Engineer: This site mixes aromatic rings with lysines and arginine across helices and loops, so a binder must cover greasy surface while accommodating charge. The target is a helix-turn-helix domain-containing protein from Carnobacterium, possibly just one domain of it.

Target sequence: MQQVAEWKTVKEVAAHFKVSTKTIYRWTNDRNNPLPNDRKDSIIRIDLIEADNWFKNKSLAGGKVNK

Starting nanobody: QVKLEESGGGLVQAGGSLRLSCAASGSLSSFMGVGWFRQAPGKEREFVADIAINIGKTYYADSVKGRFTIYRDNYKNTVYLQMNSLKPEDTAVYYCNAMDIDSLERYWGQGTQVTVSS

The predicted pose of the binder on its target:
Amino acid sequence: MQQVAEWKTVKEVAAHFKVSTKTIYRWTNDRNNPLPNDRKDSIIRIDLIEADNWFKNKSLAGGKVNK
Amino acid sequence: QVKLEESGGGLVQAGGSLRLSCAASGSLSSFMGVGWFRQAPGKEREFVADIAINIGKTYYADSVKGRFTIYRDNYKNTVYLQMNSLKPEDTAVYYCNAMDIDSLERYWGQGTQVTVSS
């Protein structure tokens, strides 16, 4: 098989995290630390591996930020 | 406006156990994650454990793996931290933290003291 890993759609990422697509759009638009995404011609693609890392780091980052 | 109330802290001998509770004023499903951080005097606040509410995945600091267990009760809107095999090094104020799933803002409880005597 010659295919490389494919990027996920917003709908697929929403299902993965069990949230609405509206929530995923909000995460991609977060001003300070957005969910990593590739946006081309109004199409958003998200690497699920990066998204899982972002999710974990977002959850764990609270100790020193916003004291 | 989110309110988090910790309870369950206290004085315990080394090797003992405590269960901390973090009761939220609203539904846990409104949070991306709820977890625990701790801060000993003169030290930086450090991560202890977190549970991703909707998917149920748990995360632990290496220093507490195998001794601490985080879990949720969505009926009671409460997250628990079961702390076993406590060591003097676990002595700290423990803070509940929740992150709103949409805004990504963090909310903190006032903290509960855990003191482990040798």

Numbering is sequential along each chain, not by antibody convention. Where does the binder sit?

Analyst: All structures here, and all verdicts on whether binding rises, falls or holds, are computed rather than measured. The binder's CDR1 rests on target Trp27, Trp54 and Phe55, CDR2 reaches Lys18 and Ser59, and CDR3 meets Thr23, Arg26 and Lys58. Each design is compared with the parent, the best so far.

Engineer: What does D102Y+S103T+R106K do in CDR3?

Analyst: It scores far below the parent. Binder Asp102's salt bridge to target Arg26 is removed, along with Arg106, which hydrogen-bonds to the target's Lys58 and Ser59 backbone. No reliable pose emerges, and the three effects cannot be separated.

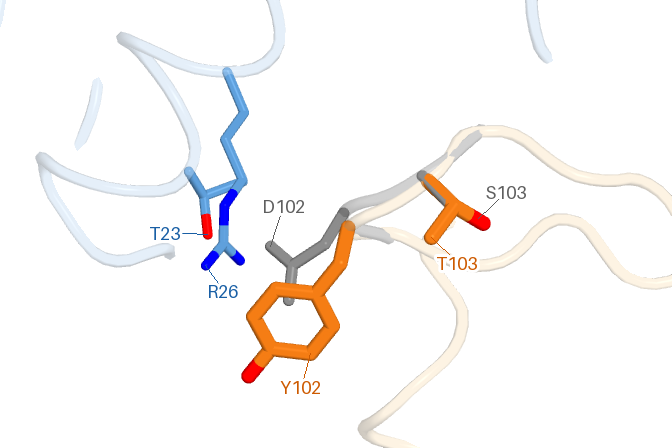
D102Y and S103T overlaid on the parent's pose near target Thr23 and Arg26, with old side chains gray, new ones orange and target residues blue. The close-ups each come from a single predicted structure, whose polar contacts are dashed; the text counts only contacts that most of the models share.

Engineer: And N54W, in CDR2?

Analyst: Predicted binding is sharply reduced. Binder Asn54 hydrogen-bonds to the target's Lys18 backbone. With tryptophan the placement is uncertain, perhaps because a bulky ring cannot substitute for that small amide.

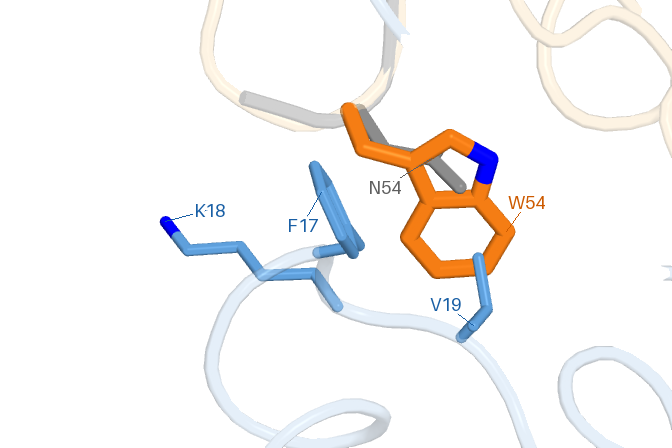
N54W overlaid on the parent's pose near target Phe17, Lys18 and Val19.

Engineer: What about M32L, in CDR1?

Analyst: It is expected to hurt. Binder Met32 lies against target Trp27, Trp54, Phe55 and Lys58; the shorter leucine misses Trp54. Binder Arg106 also loses its bond to target Ser59.

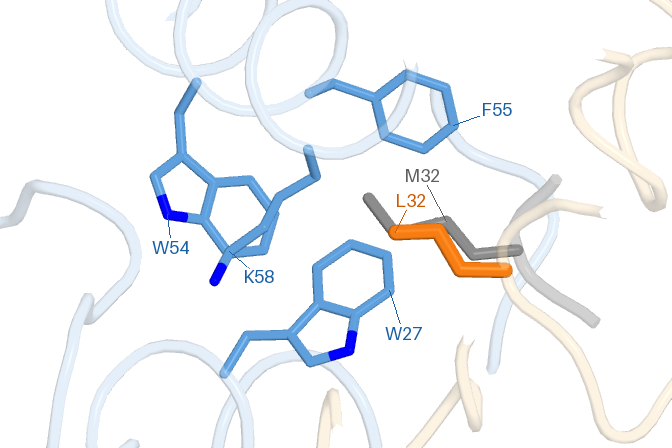
M32L among target Trp27, Trp54, Phe55 and Lys58.

Engineer: How does L104H+R106Y fare?

Analyst: The calculation strongly disfavors it, leaving the pose unresolved. Binder Leu104 covers target Trp27 and Trp54, which may suit polar histidine poorly, but Arg106's hydrogen-bonding group disappears too.

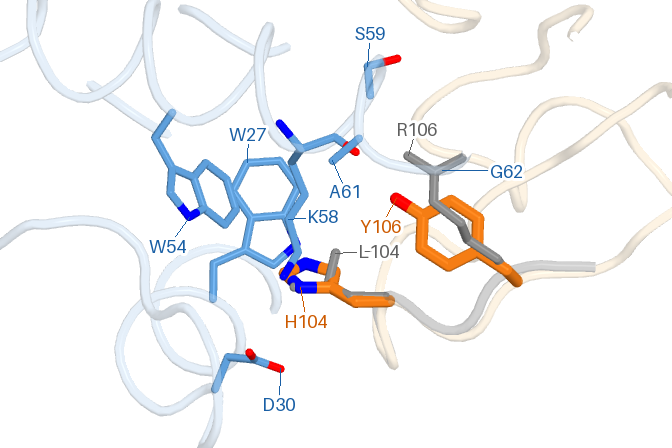
L104H and R106Y overlaid on the parent's pose near target Trp27, Trp54, Lys58 and Ser59.

Engineer: And G33L+D102Y, spanning CDR1 and CDR3?

Analyst: This scores above the parent and replaces it. Binder Gly33 only grazes target Ser59, whereas leucine packs against Lys58 and Ser59. Binder Tyr102 trades the salt bridge and a hydrogen bond for packing along target Lys22, Thr23 and Arg26. Binder Ser103 gains a backbone bond to Arg26, while Arg106 loses its Ser59 bond. Added surface coverage may explain the pair's gain.

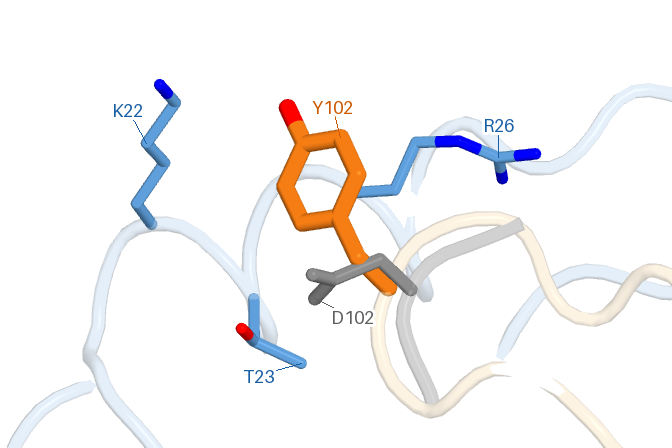
D102Y beside target Lys22, Thr23 and Arg26.

Engineer: What about R106K alone?

Analyst: It is predicted to weaken binding. The residue's hydrogen bond moves from the target's Lys58 backbone to Leu60. Other contacts gather around Leu60, but binder Ile55 leaves target Phe17 and Lys18, and binder Met99 leaves Lys58, apparently a poor trade.

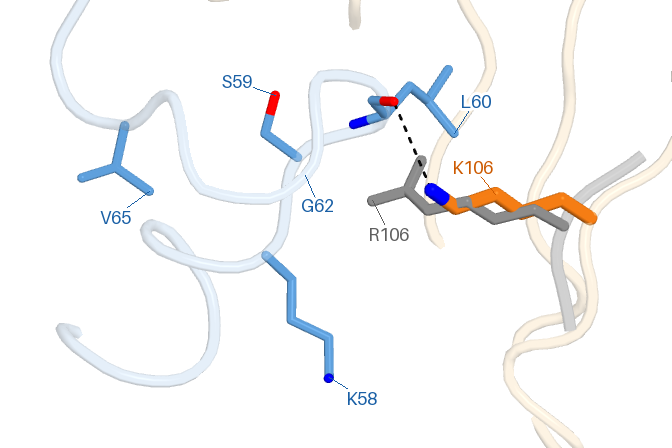
R106K near target Lys58, Ser59 and Leu60.

Engineer: And Y102G+S103M+L104T?

Analyst: That scores below the parent. Binder Met103 reaches the target's aromatic cluster, but Gly102 and Thr104 give up their predecessors' packing, and Met32 loses target Trp54 and Lys58. The new contacts seemingly fail to repay the losses.

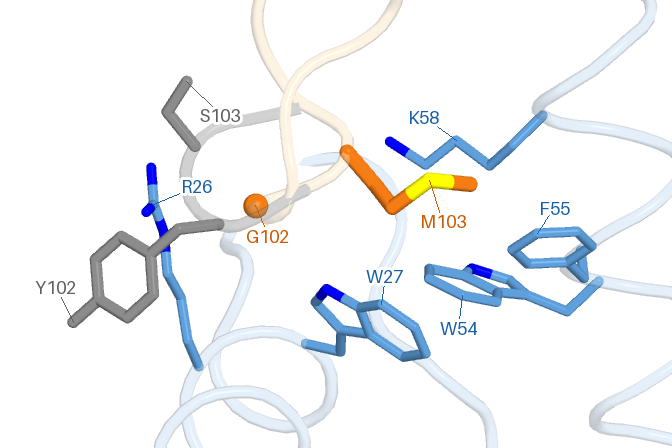
S103M and Y102G near target Arg26, Trp27 and Trp54, with the parent overlaid on the new pose.

Engineer: What does Y59V do in CDR2?

Analyst: It is expected to hurt badly. Binder Tyr59 lies against target Lys56 and Ser59. Valine probably lacks the reach, though no dependable pose shows this.

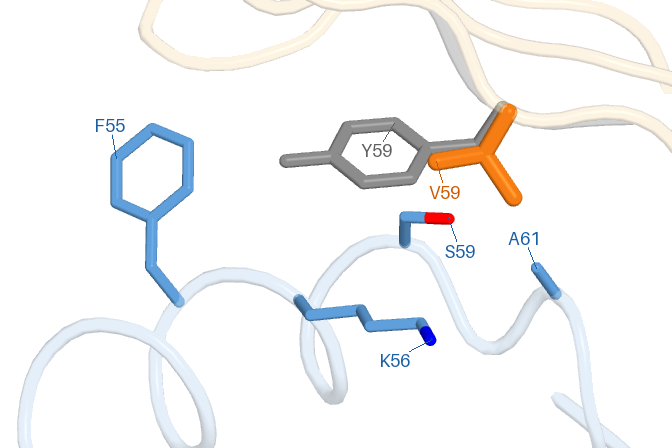
Y59V overlaid on the parent's pose near target Lys56 and Ser59.

Engineer: And Y102L+L104G?

Analyst: Predicted binding is greatly reduced, with no settled placement. The binder loses both the ring against target Arg26 and the side chain covering Trp27 and Trp54; either could matter.

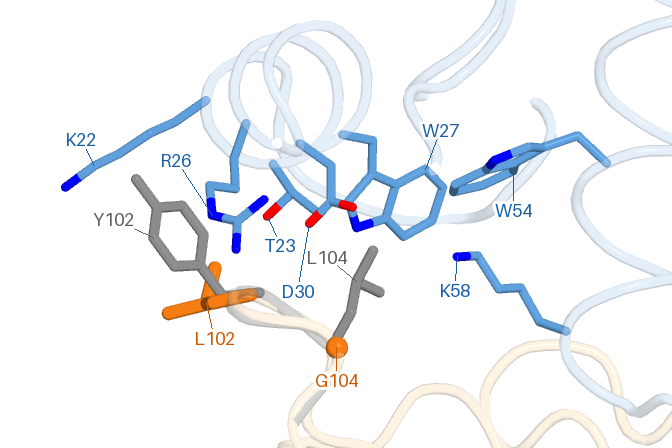
Y102L and L104G overlaid on the parent's pose near target Arg26, Trp27 and Trp54.

Engineer: How about D50L+N54D+Y102E?

Analyst: The design scores far below the parent and cannot be placed reliably. Leucine cannot make binder Asp50's hydrogen bond to target Ser59, aspartate lacks Asn54's donor group, and Tyr102's ring is gone. The blame cannot be divided.

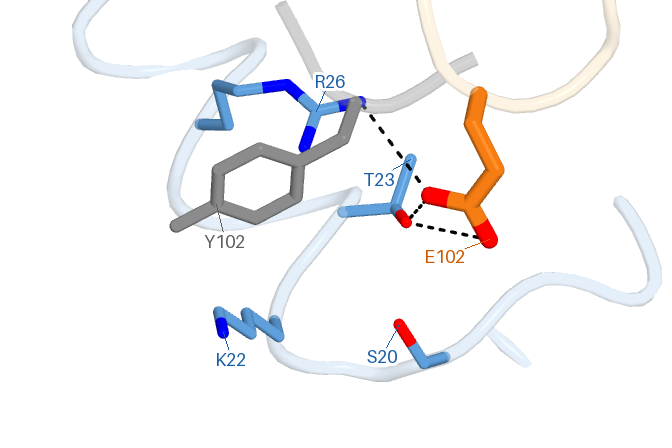
Y102E near target Lys22, Thr23 and Arg26.

Engineer: And M32F?

Analyst: It is heavily disfavored by the calculation. A rigid ring may crowd target Trp27, Trp54 and Phe55 where flexible methionine fits, but the pose is too uncertain to tell.

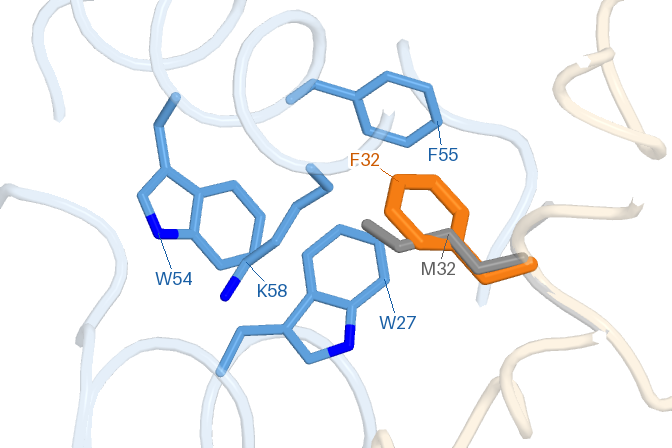
M32F overlaid on the parent's pose among target Trp27, Trp54 and Phe55.

Engineer: What about M32L+D50T+R106K?

Analyst: Predicted binding is improved, making this the parent. Binder Thr50 hydrogen-bonds to the backbone of target Ser59, where aspartate engaged the side chain. Binder Leu32 keeps only target Trp27 and Phe55, and Lys106 drops the Lys58 bond and just brushes Ala61. Meanwhile binder Leu33 and Tyr59 gain target Phe55, and Phe37 gains Ala61. M32L and R106K each scored lower alone in earlier parents, so their effects may depend on context, or threonine may outweigh them.

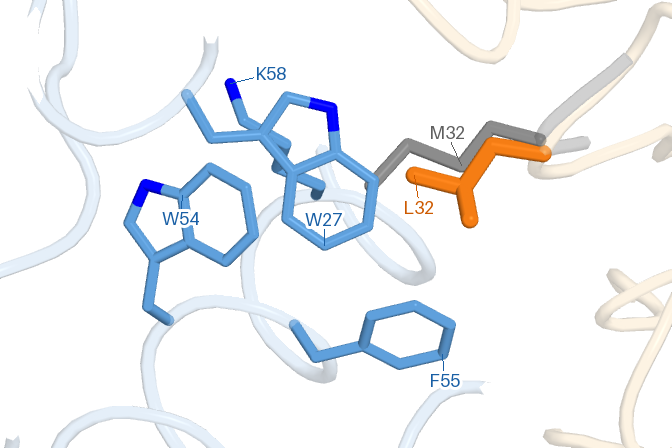
M32L near target Trp27, Trp54, Phe55 and Lys58.

Engineer: And Y59R+M99W?

Analyst: These are predicted to weaken binding severely, and no trustworthy pose results. Binder Tyr59's ring against target Phe55, Lys56 and Ser59 becomes a positive charge, while Met99, against target Lys58, becomes much bulkier. Repulsion and crowding are both plausible.

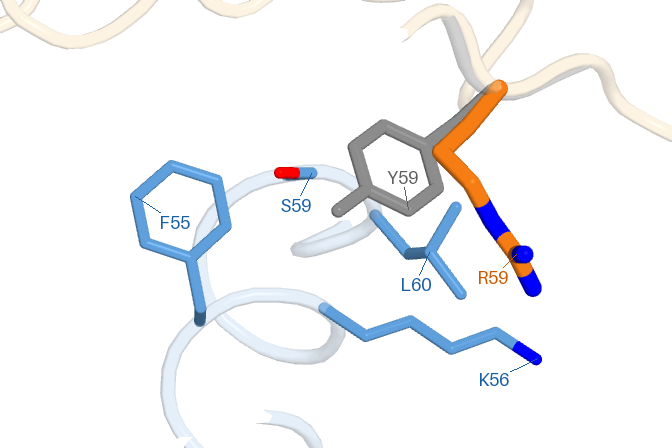
Y59R overlaid on the parent's pose near target Phe55, Lys56 and Ser59.

Engineer: What happens on reverting with T50D?

Analyst: It scores far below the parent. Aspartate still hydrogen-bonds to target Ser59, but no longer to its backbone, and binder Leu33 loses target Phe55. This isolates threonine's value in this parent, perhaps because a neutral hydroxyl is easier to bury than a charge.

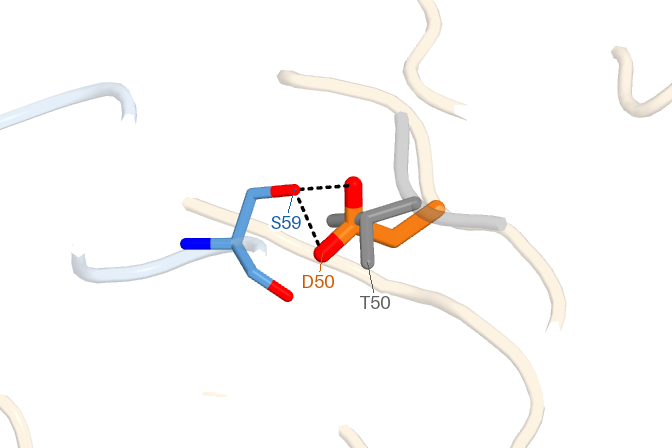
T50D beside target Ser59.

Engineer: And Y102N?

Analyst: The calculation disfavors it by a wide margin. Asparagine adds hydrogen bonds to target Thr23 and Arg26, but packing against Lys22 and Thr23 goes, as does binder Ser103's backbone bond. The ring's broad coverage seems worth more than those polar contacts.

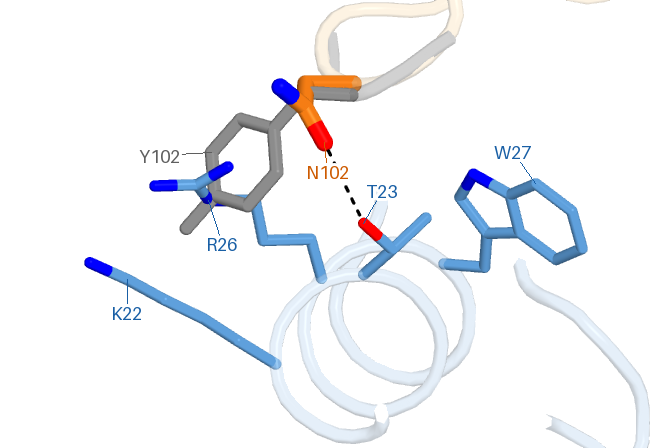
Y102N near target Lys22, Thr23 and Arg26.

Engineer: What about T58I, in CDR2?

Analyst: It is expected to help, and becomes the parent. Neither threonine nor isoleucine touches the target consistently, and binder Tyr59 even loses target Phe55. The contacts do not explain this gain.

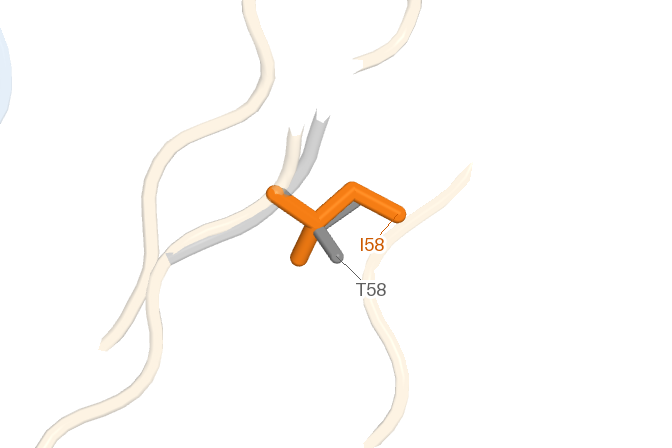
T58I, with no target residue close enough to draw.

Engineer: And N54Y+Y102Q?

Analyst: Predicted binding is reduced. Binder Tyr54 forfeits the bond to the target's Lys18 backbone and hardly makes contact. Binder Gln102 repeats asparagine's pattern, bonding to target Thr23 and Arg26 while packing less, and Ser103's bond goes again. Binder Tyr59 gains target Leu60, apparently too little to compensate.

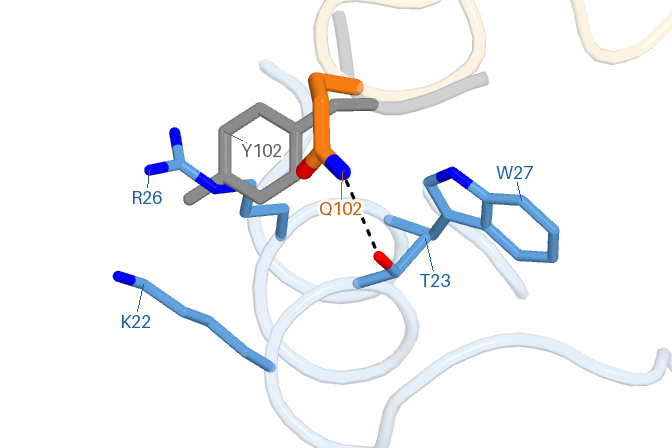
Y102Q near target Lys22, Thr23 and Arg26.

Engineer: How does L33D+I55F do?

Analyst: It scores far below the parent, without a credible pose. Aspartate brings charge where binder Leu33 meets target Phe55, Lys58 and Ser59. Phenylalanine may overfill binder Ile55's place against target Phe17, Lys18 and Phe55.

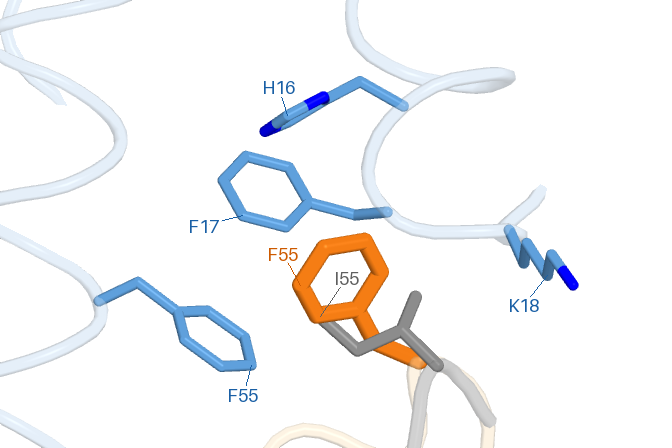
I55F overlaid on the parent's pose near target Phe17, Lys18 and Phe55.

Engineer: And Y59S+Y102D?

Analyst: The pair is predicted to weaken binding. Serine abandons binder Tyr59's contacts with target Lys56 and Ser59. Binder Asp102 restores the Arg26 salt bridge and Thr23 hydrogen bond, and Lys106 bonds to the target's Ala61 backbone. These seemingly cannot offset losing both rings and Ser103's bond.

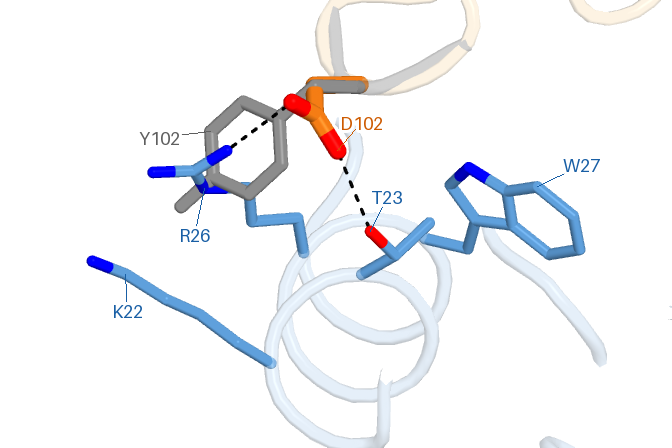
Y102D near target Lys22, Thr23 and Arg26.

Engineer: Which design comes out best?

Analyst: The one carrying M32L+G33L+D50T+T58I+D102Y+R106K. It scores far above the start, with a confidently predicted interface.

Final nanobody: QVKLEESGGGLVQAGGSLRLSCAASGSLSSFLLVGWFRQAPGKEREFVATIAINIGKIYYADSVKGRFTIYRDNYKNTVYLQMNSLKPEDTAVYYCNAMDIYSLEKYWGQGTQVTVSS

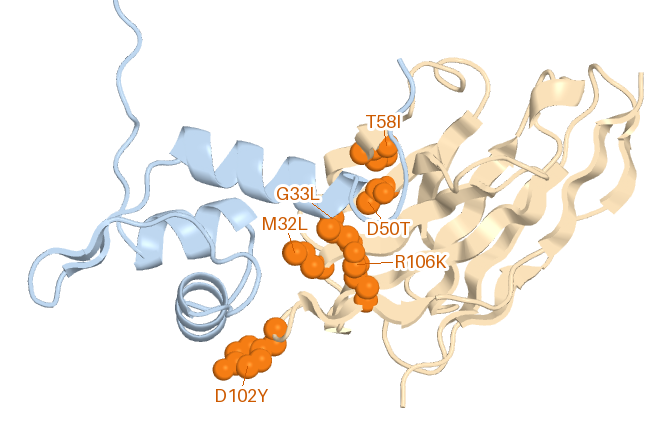
The final complex, target pale blue and binder pale orange, with side chains that differ from the start as orange spheres.

Engineer: So what does this target want?

Analyst: The predictions favor aliphatic side chains at binder positions 32, 33, 55 and 104, against the target's Phe17, Trp27, Trp54 and Phe55. They favor tyrosines at binder 102, along target Lys22, Thr23 and Arg26, and at binder 59, against target Lys56. Small neutral groups, binder Thr50 and Asn54, hydrogen-bond to the target's backbone at Ser59 and Lys18. Binder Met99 covers target Lys58, and framework Phe37, Arg45, Glu46, Phe47 and Trp108 hold the target's loop from Leu60 to Asn66. Binder Ile58 is favored for unclear reasons.

The predictions advise against rings at binder 32 or 54, returning aspartate to 50, and shrinking either tyrosine, even to gain hydrogen bonds. They also disfavor charge at 33 and small or polar residues at 104, though those appear only alongside other replacements.